The target was the putative sporulation initiation phosphotransferase F from Desulfobacteraceae, possibly a single domain of it.

Target sequence: MPQETEIPVLASHMGNNETVMIIDDVAEQIEIATVILKKLGYRAVSASSGEEAITYLKSASVDILILDMVMEPGMDGLDTYKKILEIHPGQKAVIVSGYAENNRVKQLQRLGATHYVKKPYTIDKIGKALKEALEK

Starting binder sequence: MEEEFKEERREIRLELEVLIEYLRVLVRKFERMRSKGGPTEEEIKEFIKLIIQFVQYFREFVKLMERLEEKKRQ

This is the structural model for those sequences.
Amino acid sequence: MPQETEIPVLASHMGNNETVMIIDDVAEQIEIATVILKKLGYRAVSASSGEEAITYLKSASVDILILDMVMEPGMDGLDTYKKILEIHPGQKAVIVSGYAENNRVKQLQRLGATHYVKKPYTIDKIGKALKEALEK
Amino acid sequence: MEEEFKEERREIRLELEVLIEYLRVLVRKFERMRSKGGPTEEEIKEFIKLIIQFVQYFREFVKLMERLEEKKRQ
């Protein structure tokens, strides 16, 4: 009967138009992550480096980051997150990596980026991590 | 029956669309590498990383389909 008769079982994974910034130095990964975020009901913005993300965030804000640990050349994910926290204290983030936990991931987690997703970016995995990271 | 598995079919459709996007991205990158007179070592490493991620995504997709088949038998 209702126009939105679909039971929101997917709502446990769906966003509510929050702005997510993808920080990843691989353009193809940004393309794929953007598709995933739009399907999850998020608004996506992106940065191809830590430096680009910091520049954007000096004049804008986002609700949460998807932050790649490994970015070359330049700042890695930890360096980037530390700088972002100077601009936006308490900035929420999900860490993504193709590799297992290391000391730098542990430092990110101690700074507040407590959720971690091993690549690949499936809708299920990233949707759960974003939802949990956005909730109190 | 169709209502019973509606969420699972939607999830499968969405994940399939992402898998297809991975393929499109891979083909586009391959074509760029071929057309520039040969790839650099870094371009090869990036391409291999994307292939690995695609394979891992495909495996996750197969697992999703197996879960649906298991639910149908219950």

Nothing was tested in the laboratory, so all structures and effects on binding are computational predictions.

Compared with the starting binder, the design carrying E7D showed no change in predicted affinity. In the binder's first helix, Glu7 had rested against target Leu10. The shorter Asp7 instead met target Pro8 and Val9 and hydrogen-bonded to the Val9 backbone, apparently an even exchange. The edit was not kept.

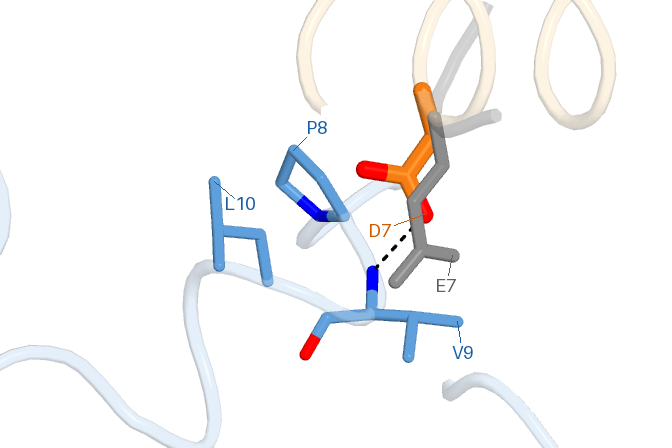
E7D is shown with the old side chain in gray, the new one in orange, and target Pro8, Val9 and Leu10 in blue. Throughout, dashed lines are the polar contacts of just the one model drawn; some don't hold up in repeat predictions, and the text doesn't count them.

Relative to the starting binder, E60Y made the predicted interaction stronger. Glu60, in the second helix, had lain against target Thr122 and formed a salt bridge with target Lys125. Tyr60 gave up the bridge but stayed on Thr122, while binder Gln53 gained contact with target Pro120. A broad aromatic ring may cover this loop better than a carboxylate does. This became the best design so far.

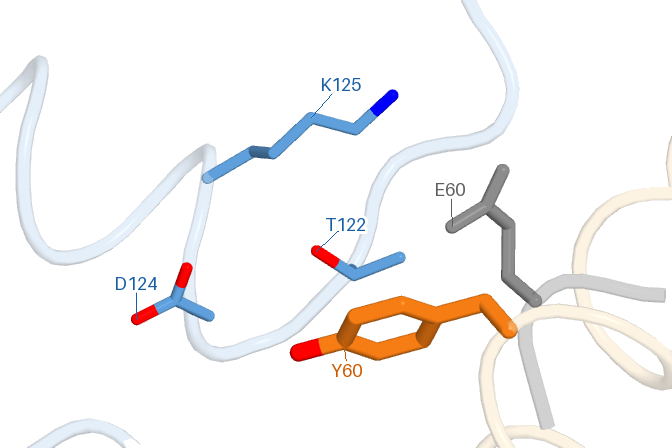
E60Y is shown with target Thr122, Asp124 and Lys125.

Next to the best design so far, the E46Q variant was predicted to bind equally well. Glu46, in the second helix, had sat near the like-charged target Glu28, whereas neutral Gln46 only grazed target Val26. The repulsion was probably minor, and the edit was dropped.

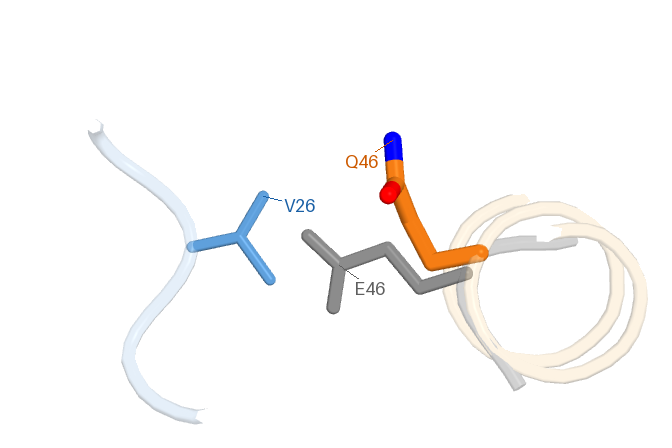
E46Q is shown with target Val26.

The binder carrying E11L and Q56E showed a gain in predicted affinity over the best design so far. Glu11, in the first helix, had placed a negative charge near target Asp124. Leu11 removed that charge and settled against the nonpolar target residues Pro8, Leu10 and Ile123, and binder Glu15 gained contact with target Thr122. In the second helix, Glu56 touched target Pro120 just as Gln56 had. The new hydrophobic packing is the likelier cause, although the edits were not separated. Both joined E60Y in the new best design.

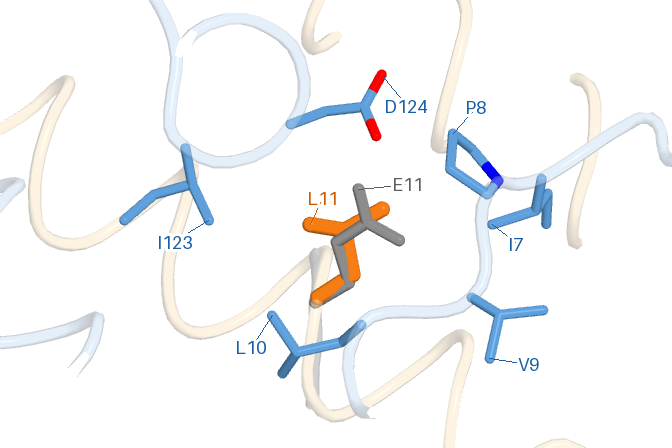
E11L is shown with target Ile7, Pro8, Val9, Leu10, Ile123 and Asp124.

Together, E8L and F58G left the modelled interaction neither stronger nor weaker than in the best design so far. Leu8 lost the contact of Glu8 with target Ile7, while binder Leu11 reached target Asp124. Position 58, in the second helix, had no lasting target contact as either residue. Neither edit was retained.

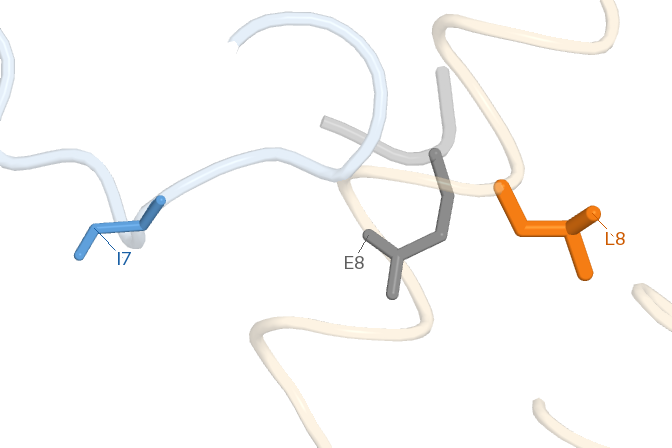
E8L is shown with target Ile7.

The R13K variant was predicted to bind as well as the best design so far. This first-helix edit preserved the positive charge, and neither side chain engaged the target consistently. It was set aside.

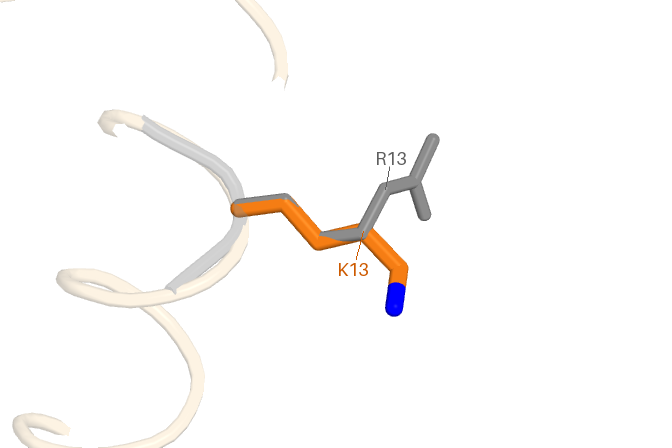
R13K is shown, with no target residue near enough to be drawn.

With E42K, the binder showed no change in computed affinity from the best design so far. Glu42, in the second helix, had made no persistent target contact. Lys42 brushed target Asp25 and Glu72, complementary in charge but probably too loosely engaged to matter. The edit was not adopted.

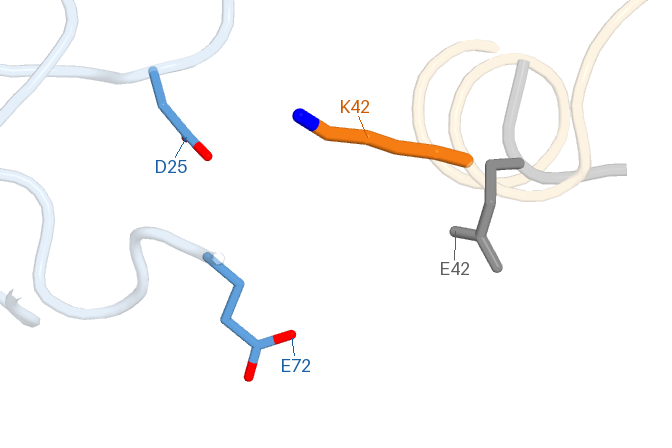
E42K is shown with target Asp25 and Glu72.

Relative to the best design so far, E21L with K71V neither strengthened nor weakened the predicted interaction. Glu21, in the first helix, had touched target Val35 near the like-charged target Glu31. Leu21 removed the repulsion and added target Ile32, but binder Val25 lost target Glu31 and binder Leu50 lost target Gln29. Val71 only skimmed target Thr5 and Ile7, where Lys71 had held no regular contact. The pair was dropped.

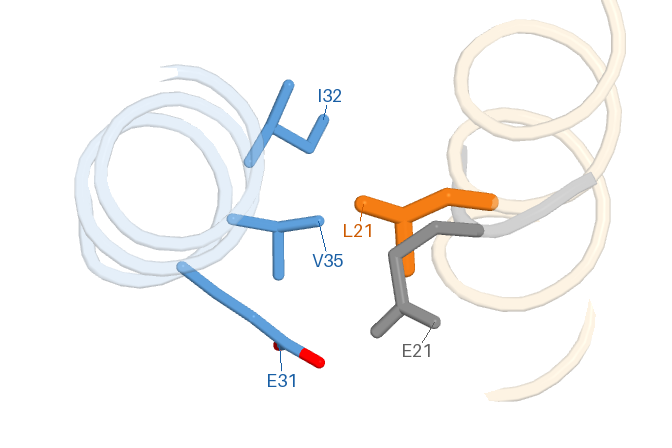
E21L is shown with target Glu31, Ile32 and Val35.

The variant with E21L alone was expected to bind as well as the best design so far. Leu21 again covered target Ile32 and Val35, and binder Val25 again lost target Glu31. That loss may have offset the added nonpolar contact, and Glu21 was retained.

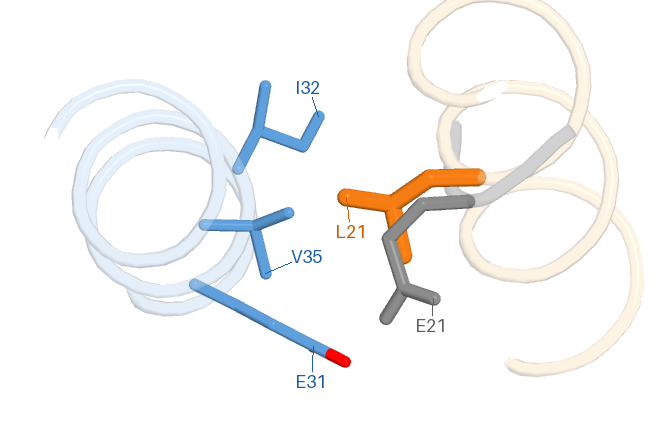
E21L is shown on its own with target Glu31, Ile32 and Val35.

The binder carrying E8M and L68Y matched the best design so far in predicted affinity. Glu8 and the second-helix Leu68 had both leaned on target Ile7, and neither replacement held a target contact, though binder Leu11 picked up target Asp124. Packing on Ile7 thus appeared dispensable. The edits were not kept.

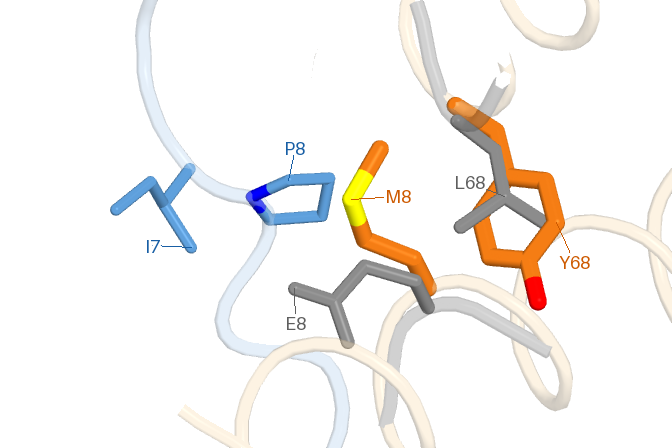
E8M and L68Y are shown with target Ile7 and Pro8.

R10D with Q53M made the modelled interaction no stronger or weaker than in the best design so far. In the first helix, the short Asp10 kept little of the contact between Arg10 and target Leu10. In the second, Met53 stayed on target Lys119 but lost target Pro120 and the hydrogen bond from Gln53 to target Gln29. Binder Tyr22 now bonded to Gln29, perhaps compensating. Both edits were discarded.

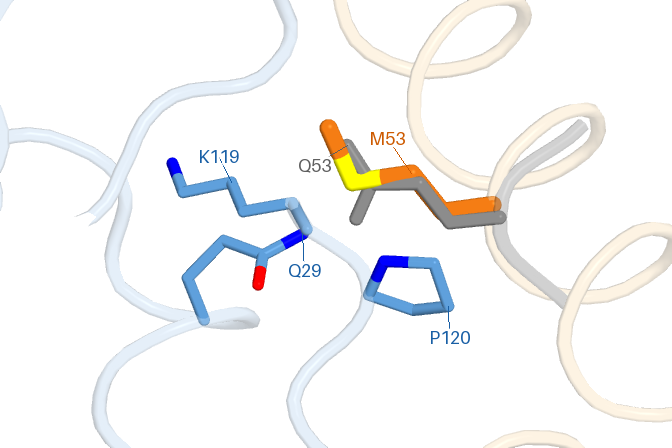
Q53M is shown with target Gln29, Lys119 and Pro120.

Next to the best design so far, the E7Q variant was predicted to bind equally well. Glu7 had by now only grazed target Leu10 and Ala11. Gln7 lay against target Val9, as did binder Arg10, which also formed a salt bridge with target Glu6. These additions on a probably flexible stretch of the target brought no evident benefit, and the edit was dropped.

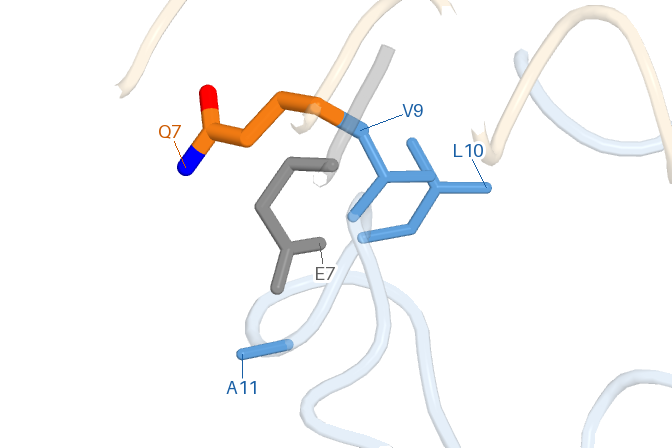
E7Q is shown with target Val9, Leu10 and Ala11.

The binder carrying Y22R and L64V showed a large loss of predicted affinity against the best design so far. Like Tyr22 in the first helix, Arg22 touched target Ile32, and it added a hydrogen bond to the target Tyr121 backbone. However, the binder shifted: its Leu11 traded target Ile123 for Asp124, and its Lys29 salt bridge and Leu50 packing with target Glu28 were lost. Placing a charge against nonpolar Ile32 plausibly caused this. Position 64 had no stable target contact before or after, but an effect of L64V on the binder's own packing could not be excluded. Both edits were rejected.

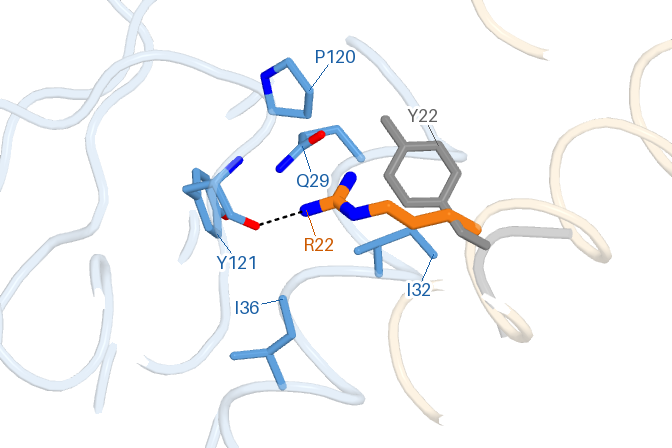
Y22R is shown with target Gln29, Ile32, Ile36, Pro120 and Tyr121.

Relative to the best design so far, K29E left the predicted strength of the interaction about the same. This first-helix edit turned a salt bridge with target Glu28 into a like-charge pairing, although the side chains still touched. Binder Arg32 also lost its bridge to Glu28, and binder Val25 and Leu50 lost target Glu31 and Gln29, respectively. The contacts did not explain this tolerance. Lys29 was kept.

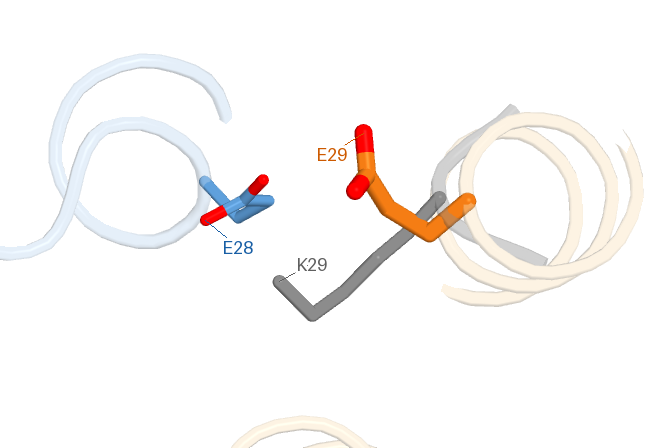
K29E is shown with target Glu28.

The variant with E17D and K49Q was computed to bind as well as the best design so far. In the first helix, Asp17 preserved the packing and salt bridge of Glu17 with target Lys39, though binder Val18 lost touch with that lysine. Gln49, in the second helix, gave up only a marginal contact with target Tyr99. Either acid appeared adequate at position 17, and neither edit was carried forward.

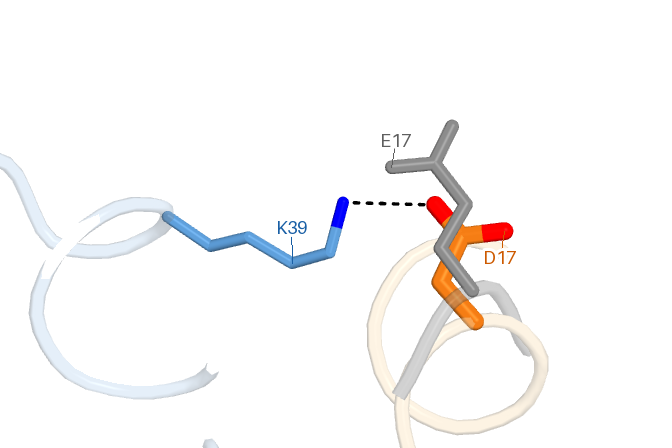
E17D is shown with target Lys39.

Compared with the best design so far, the binder carrying E21M and Y60E showed a loss of predicted affinity. Met21 resembled Leu21, covering target Ile32 and Val35 while binder Val25 lost target Glu31. Glu60 stayed on target Thr122 and restored the salt bridge to target Lys125. Because E60Y alone had helped, removing the tyrosine was the probable cause, although E21M was not tried separately. The pair was rejected.

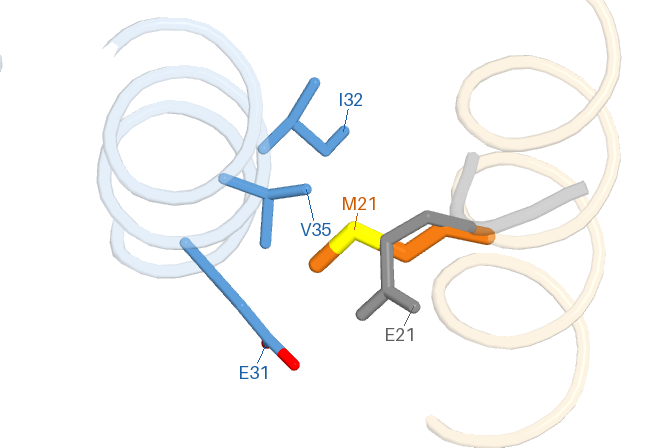
E21M is shown with target Glu31, Ile32 and Val35.

E8L alone made the predicted interaction neither stronger nor weaker than in the best design so far. Position 8 again lost target Ile7 while binder Leu11 gained target Asp124, suggesting that the earlier pairing with F58G had concealed no benefit. The edit was not kept.

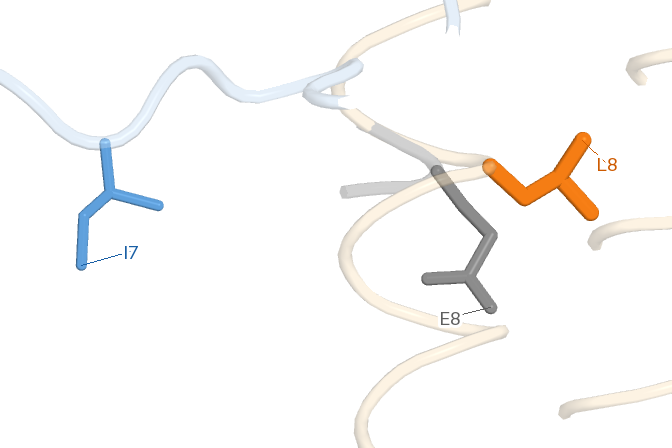
E8L is shown on its own with target Ile7.

Next to the best design so far, the L50N variant was predicted to bind worse. Leu50, in the second helix, had rested on target Glu28 and Gln29, whereas Asn50 hardly reached Gln29. Binder Val25 also lost target Glu31, but that had been tolerated before. The likelier cause was the loss of leucine's packing against the aliphatic portions of those polar side chains. Leu50 was retained.

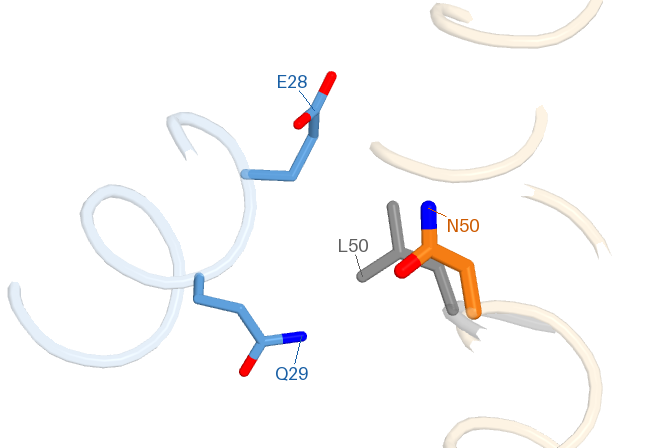
L50N is shown with target Glu28 and Gln29.

The best design overall carried E11L, Q56E and E60Y. It was predicted to bind far better than the starting binder, with a confidently modelled interface.

Final binder sequence: MEEEFKEERRLIRLELEVLIEYLRVLVRKFERMRSKGGPTEEEIKEFIKLIIQFVEYFRYFVKLMERLEEKKRQ

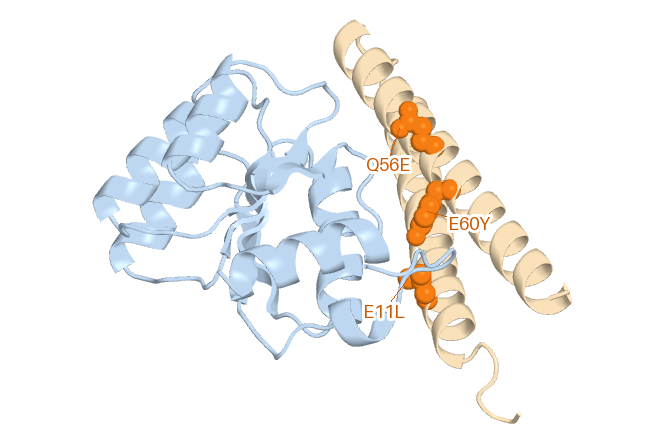
The final complex is shown with the target in pale blue, the binder in pale orange and the side chains that differ from the start as orange spheres.

The predictions favored nonpolar and aromatic coverage of this target. They supported tyrosine at binder position 60 over target Thr122, and leucine at position 50 against target Glu28 and Gln29. On evidence from paired edits, they also favored leucine at position 11 among target Pro8, Leu10 and Ile123, and an uncharged aromatic residue at position 22 on target Ile32. Binder Leu14, Val18 and Tyr57 supplied further packing and Glu15 hydrogen-bonded to the target backbone at Ile123 and Asp124, but these were never varied. Either acid at position 17 paired with target Lys39, while the edits at positions 7, 8, 13, 29, 42 and 46, and leucine at 21, made little predicted difference. The changes to avoid were a small polar residue at position 50, glutamate in place of Tyr60 even with its salt bridge, and probably a charge at position 11 or 22.